# Mutational analysis of a nanobody against an earthworm lectin

The target is the 29-kDa galactose-binding lectin of Lumbricus terrestris, possibly a single domain of it, with the sequence: MKPKFFYIKSELNGKVLDIEGQNPAPGSKIITWDQKKGPTAVNQLWYTDQQGVIRSKLNDFAIDASHEQIETQPFDPNNPKRAWIVSGNTIAQLSDRDIVLDIIKSDKEAGAHICAWKQHGGPNQKFIIESE

The starting binder is a nanobody, numbered sequentially along its chain: QVQLVESGGGLVQAGASLRLSCAASGSIASIPIIYIGWYRQAPGKQRELVAAITVSNGKANYADSVKGRFTISRDRAKNMVYLQMNSLKPEDTAVYYCNFFYVDDDDDKRSWGQGTQVTVSS

Predicted starting complex, target first:
């Protein structure tokens, strides 16, 4: 069964979640970056698994918020910091929907850092799911 | 269709080195490869990426568990990919596979070889 792939686009700056450097290894940083099209966009494409958890098309890894800067890590069902879902116009932690992805300091530039933060409704916490 | 054949595994003691080889047959140049990697799978565990070369920038990347001990390299002329494994630990025991990753919306052309067994005794 083929998943549907999508971009996660920030309402703040119009950029998308990007695995820095197309790096498939664990611990690769997830930043905002200018949207790409075609085969080289694989590091900006995501899908949801059967539990609704967001995974990368690059390597099936999950978003991990164990550090201040989010990164990719293998999915671990026992680690709630690796289970993130689409929740309205936010990307929320599955186990605590009040914790969402947040562009640090509302940085509008490419390469902006992203963390997990308490939901406050600002545009730096709002994302659009855009089909590939 | 590209076929990948792994070799160089064996039974070694902790602290030893091994060099794994991956031979590719067929033309890789016609495939839009994103990265080429070495993976391992221990019994009862999921296959995991341990080292990869990203084609767009040529950079090698490693899982934390092998950083400083393993080195991935590529010989484009010979269609070979290597994994130099130093300071081996019992935790490195697994079947090792090489593969490449590419994206094709309508066709998955990846296939796994038989792999090569690495067994590290304490």

All structures and effects described here are computational predictions, and none comes from experiment.

1. The first mutation evaluated is F101->Q, and the resulting nanobody is predicted to bind more loosely than the starting design. It replaces an aromatic ring in the binder's CDR3 with a polar amide. Neither version can be placed reliably on the lectin, so no contact accounts for the difference. The starting design remains the parent sequence, the best so far and the basis of the next candidate.

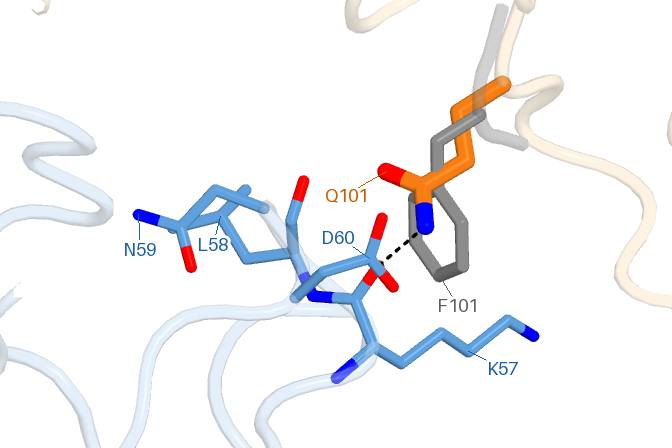
Binder mutation F101->Q is shown near target K57, L58, N59 and D60, with the old side chain in gray, the new one in orange and the target in blue. Only one of the repeated predictions is pictured each time, with dashes for its possible hydrogen bonds; the text follows the consensus of the predictions, so the two can differ.

2. With N61->R/F101->R, the modelled complex seems more loosely bound than that of the parent sequence. Both CDR2 and CDR3 receive a long, positively charged side chain. The binding geometry is uncertain before and after, which leaves the decline unexplained, and both mutations are dropped.

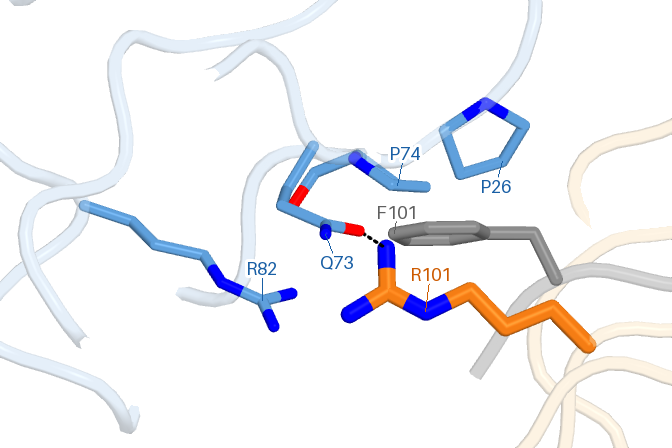
Binder mutation F101->R is shown with target P26, Q73, P74 and R82.

3. With D107->E, the binder is predicted to grip the target better. This CDR3 mutation keeps the negative charge and lengthens the side chain by one methylene group. The nanobody now adopts a defined position on the lectin, but its E107 makes no persistent contact there, so direct interactions do not explain the gain. The candidate becomes the parent sequence.

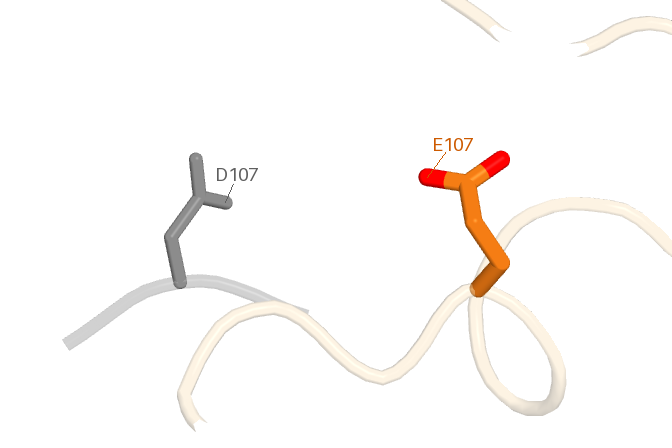
Binder mutation D107->E is shown with no target residue near enough to be drawn.

4. Swapping in N61->Q/F101->A yields a far weaker binder in the prediction. In the parent sequence, binder N61 lies against target N23 and hydrogen-bonds to it, while binder F101 covers the hydrophobic target residues V42 and L58. The candidate lengthens the amide, removes the ring and no longer has a reliable placement. A disturbed polar contact or an uncovered hydrophobic patch could each be responsible. Neither mutation is kept.

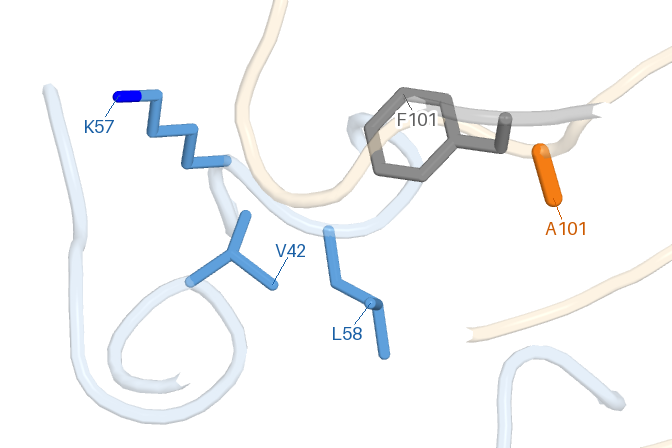
Binder mutation F101->A is shown beside target V42, K57 and L58.

5. P32->G/A52->Y is computed to be strongly unfavorable for binding. Binder P32 in CDR1 ordinarily rests on target P39, and binder A52 in CDR2 on target P24, but the mutated nanobody finds no convincing orientation. Glycine may loosen a loop that proline restrains, and tyrosine may be too large for a space that suits a methyl group. These effects cannot be separated, and the parent sequence stands.

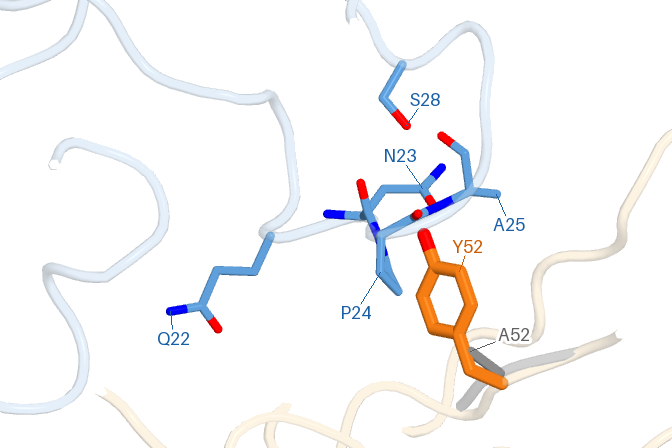
Binder mutation A52->Y is shown with target Q22, N23, P24, A25 and S28.

6. If I34->E/S56->R were made, binding would be expected to suffer severely. Binder I34 in CDR1 makes a nonpolar contact with target V42, and binder S56 in CDR2 hydrogen-bonds to target Q22. Placing a carboxylate against valine is plausibly costly, as is exchanging a compact hydroxyl for a long cationic chain, although the candidate's geometry is too uncertain to confirm either. It is discarded.

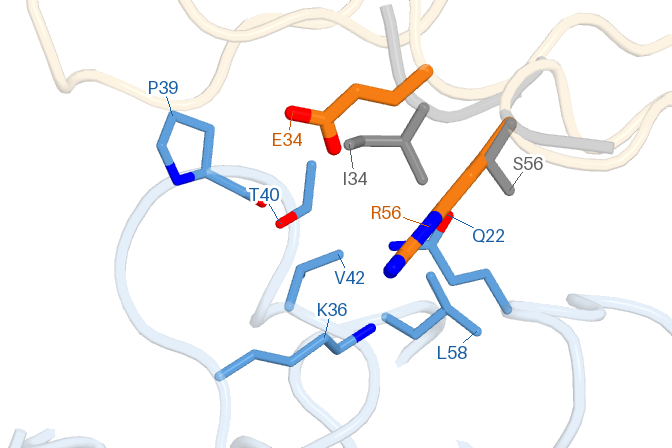
Binder mutations I34->E/S56->R are shown with target residues including Q22, P39, V42 and L58.

7. The pair under evaluation is V55->A/N61->G, and the result is a far tighter predicted binder than the parent sequence. Binder position 55 has no lasting contact in either form. At binder position 61, glycine gives up the hydrogen bond and packing with target N23 and only grazes target A25. Contacts also shift elsewhere: the binder's framework residue L49 meets target F61, and binder D108 gains a contact with target V42 and a salt bridge to target K57. Meanwhile, binder S56 loses its hydrogen bond to target Q22, and binder V103 leaves target V42. Smaller CDR2 side chains may let the nanobody settle differently, though neither mutation can be credited alone. Both are carried forward.

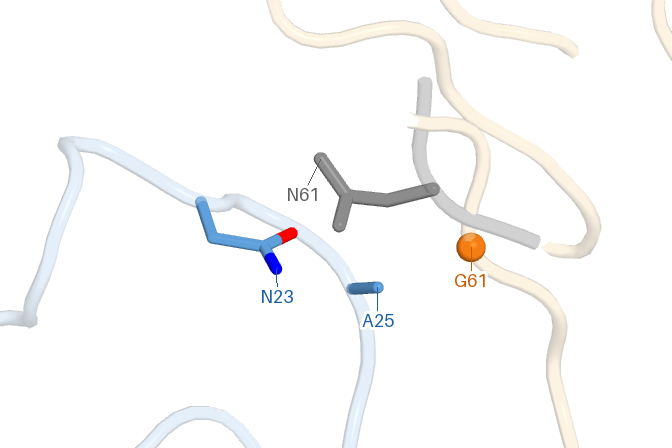
Binder mutation N61->G is shown beside target N23 and A25.

8. With A55->S/E107->D, the modelled complex seems much more loosely bound. Binder position 55 still has no regular partner. Binder E107, which now brushes target P39, gives way to an aspartate that forms a salt bridge with target K2. The contacts do not explain the loss, and they show that a new salt bridge need not signal improvement. The result agrees with the preference for glutamate in candidate 3, although the serine may contribute. The parent sequence retains A55 and E107.

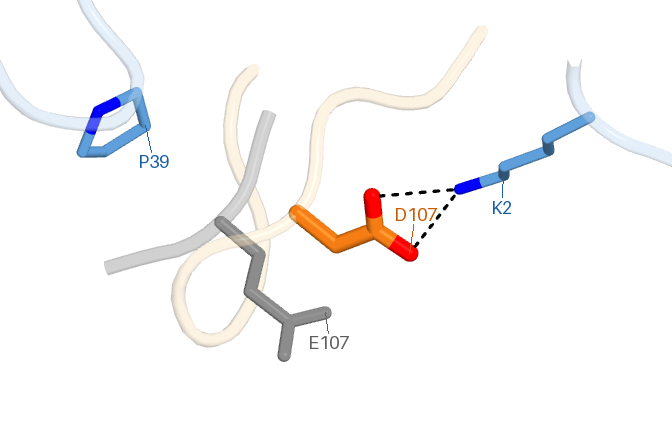
Binder mutation E107->D is shown with target K2 and P39.

9. With T54->Y/F101->V, the binder's predicted grip is far worse. In the parent sequence, T54 sits against target Q22 and F101 against target V42 and L58, whereas the candidate has no well-defined binding mode. Tyrosine may crowd the CDR2 contact, and valine may fall short of the patch that phenylalanine reaches. Neither is adopted.

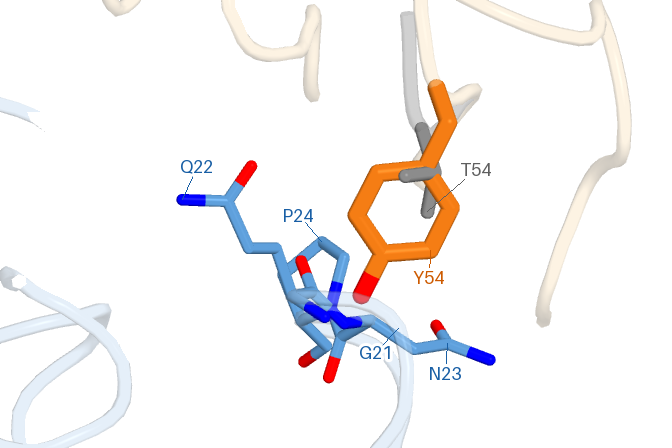
Binder mutation T54->Y is shown with target G21, Q22, N23 and P24.

10. Swapping in D108->Y leaves predicted binding about the same as that of the parent sequence. The salt bridge from binder D108 to target K57 disappears, but the tyrosine keeps the contact with target V42, lies against target P39 and K57, and hydrogen-bonds to the backbone of P39. The broader packing and new hydrogen bond appear to offset the lost charge pair. With no clear gain, the parent sequence keeps D108.

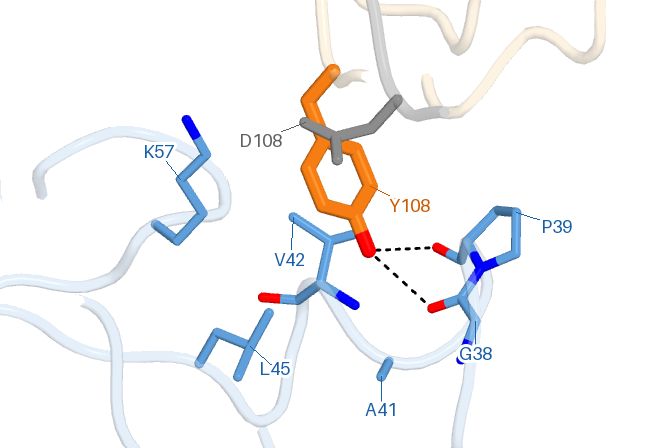
Binder mutation D108->Y is shown among target residues including P39, V42 and K57.

11. A52->F/F101->R is predicted to be highly unfavorable for binding. A bulky ring replaces the binder methyl group that touches target P24, and a charged chain replaces the ring over target V42 and L58. No dependable arrangement of the complex emerges. Crowding at binder position 52 would agree with candidate 5, but a charge beside the hydrophobic patch is also a plausible cause. The parent sequence is unchanged.

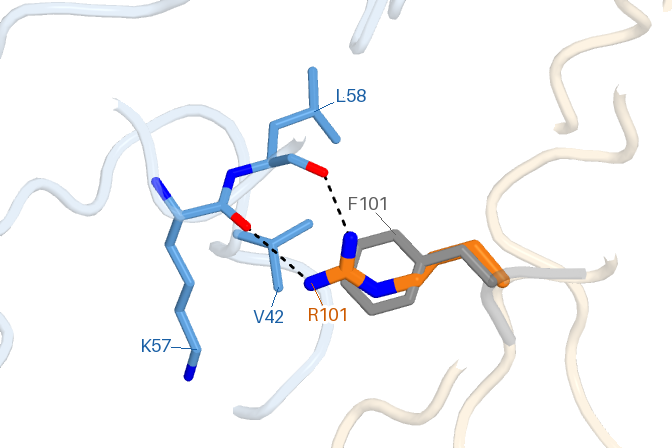
Binder mutation F101->R is shown beside target V42, K57 and L58.

12. If T54->M/G61->R were made, binding would be expected to be badly compromised. Binder T54 contacts target Q22 and binder G61 lies just within reach of target A25, so both mutations add bulk against the same target loop. The candidate cannot be positioned with any certainty and is set aside. Together with candidates 4 and 7, it suggests that this face of CDR2 has little spare room.

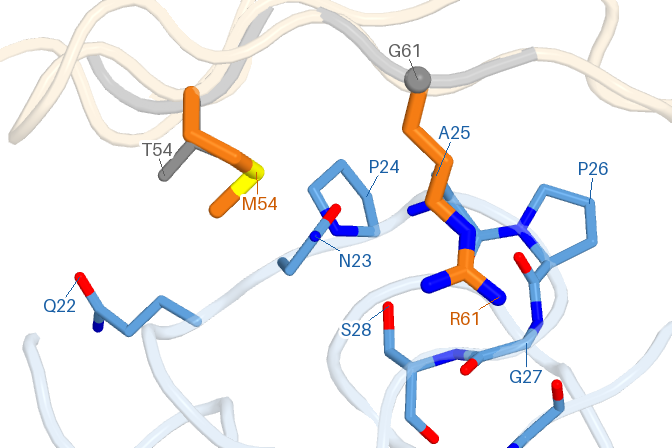
Binder mutations T54->M/G61->R are shown with the target segment from Q22 to S28 and target T72.

13. Here Y35->D/D106->F is evaluated, and the resulting nanobody is computed to bind far more loosely. Binder Y35 in CDR1 spans target P24 and L58 and hydrogen-bonds to the backbone of L58, whereas binder D106 only skims target P39. Replacing the well-engaged ring with a short carboxylate seems the likelier cause, but the mutations are not tested separately and the new geometry is unresolved. Both are rejected.

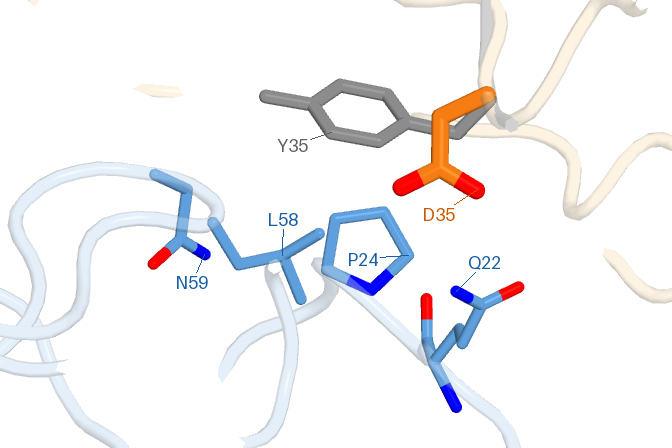
Binder mutation Y35->D is shown with target Q22, P24, L58 and N59.

14. With S56->H/V103->I, the complex seems more tightly bound in the model. Binder S56 has only a marginal contact with target G21, while histidine hydrogen-bonds to that residue's backbone and rests against target Q22. In CDR3, isoleucine preserves valine's contact with target P39 and extends it to target T40. Each larger side chain appears to close a small gap, although their shares of the gain are unknown. Both enter the parent sequence.

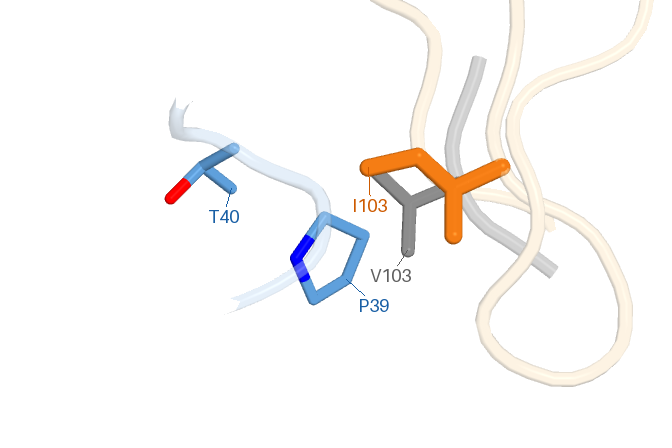
Binder mutation V103->I is shown beside target P39 and T40.

15. With Y35->G/D108->N, the binder is predicted to hold the target far less well. Glycine removes the ring that lies on target P24 and L58. Asparagine neutralizes binder D108, which touches target V42 and pairs with target K57. Two neighboring points of attachment are presumably weakened at once, and the nanobody has no trustworthy orientation. The parent sequence stays as it is.

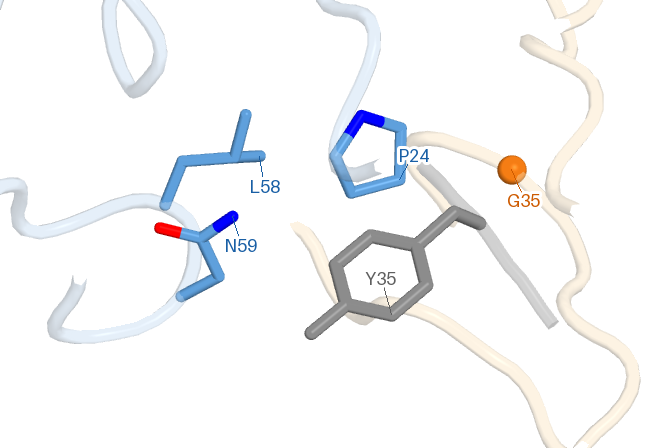
Binder mutation Y35->G is shown with target P24, L58 and N59.

16. Swapping in F101->A/D108->Y produces a stronger predicted binder. Alanine relinquishes the contacts of binder F101 with target V42 and L58. Binder Y108 gives up the salt bridge but covers target V42, K57 and L58 and hydrogen-bonds to the backbone of L58. Binder R110 also gains a salt bridge to target D60, while binder I34, L49 and T54 lose their contacts with target V42, P24 and Q22, respectively. Tyrosine alone is neutral in candidate 10, and alanine belongs to a much poorer pair in candidate 4. A reasonable inference is that removing one ring lets the other take over the hydrophobic patch, though those candidates have different parent sequences. Both mutations are kept.

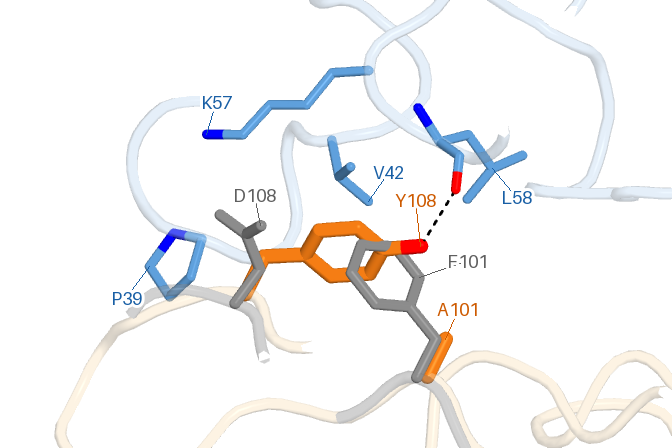
Binder mutations F101->A/D108->Y are shown with target P39, V42, K57 and L58.

17. Y35->L is computed to be strongly unfavorable for binding. Leucine still touches target P24 and L58 and adds target N59, but the surrounding interface shifts. Binder I34 regains target V42, and binder T54 contacts target Q22 and hydrogen-bonds to its backbone. In exchange, binder H56 loses its hydrogen bond to target G21, and binder I103 leaves target P39 and T40. Hydrophobic character alone thus seems insufficient, and the tyrosine may set how the other loops meet the lectin. The parent sequence keeps Y35.

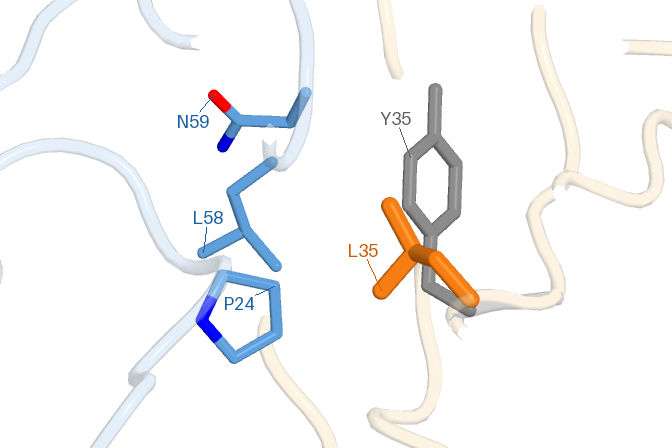
Binder mutation Y35->L is shown beside target P24, L58 and N59.

18. If Y35->R were made, binding would be expected to deteriorate greatly. A flexible, charged side chain replaces the aromatic ring against the nonpolar target residues P24 and L58, and no credible binding mode remains. Because this mutation stands alone, the loss can be assigned to binder position 35, where length apparently cannot substitute for the tyrosine ring. It is not retained.

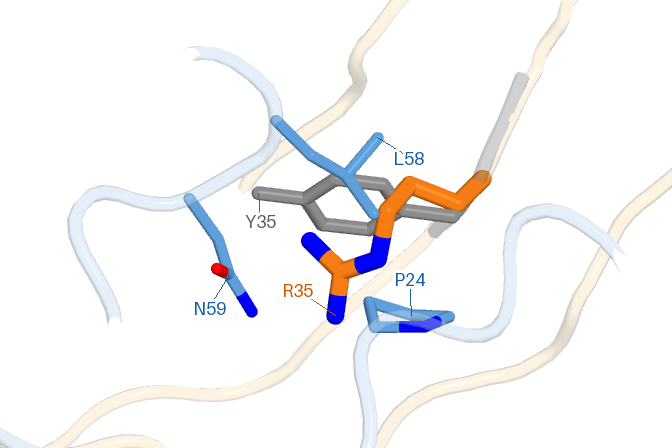
Binder mutation Y35->R is shown near target P24, L58 and N59.

The best design overall is candidate 16, which carries V55->A/S56->H/N61->G/F101->A/V103->I/D107->E/D108->Y. It has a confidently modelled interface and is predicted to bind far better than the starting nanobody.

Its sequence is: QVQLVESGGGLVQAGASLRLSCAASGSIASIPIIYIGWYRQAPGKQRELVAAITAHNGKAGYADSVKGRFTISRDRAKNMVYLQMNSLKPEDTAVYYCNFAYIDDDEYKRSWGQGTQVTVSS

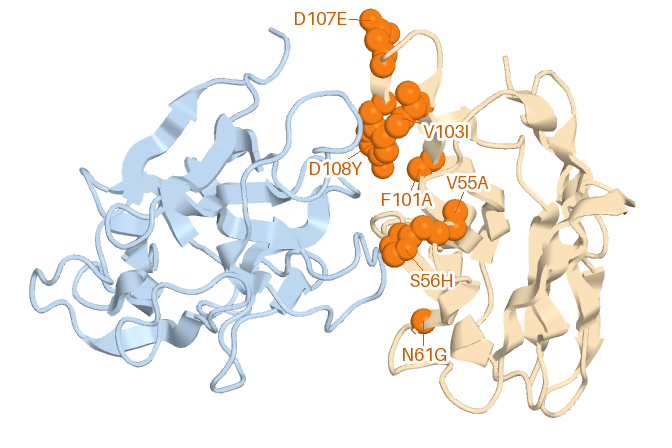
The whole final complex is shown with the target in pale blue, the binder in pale orange and the side chains that differ from the start as orange spheres.

The predictions favor a binder that covers the target's nonpolar P24, V42 and L58 with aromatic side chains. Binder position 35 prefers tyrosine over every alternative tried. Tyrosine at binder position 108, paired with alanine at 101, covers target V42, K57 and L58 and adds a backbone hydrogen bond. Around this center, the favored design has histidine at 56 to bond with the backbone of target G21, isoleucine at 103 against target P39 and T40, and a positive charge at 110 opposite target D60. Binder L49, A52 and D106 complete the packing on target F61, P24 and P39, respectively. Glutamate is preferred to aspartate at binder position 107, for reasons the contacts do not reveal.

The predictions argue most directly against replacing binder Y35. On the less certain evidence of paired mutations, they also disfavor large side chains at binder positions 52, 54 and 61, which face the target loop from Q22 to A25, new charges at binder positions 34 and 101, and removal of binder F101 without another ring to cover target V42 and L58.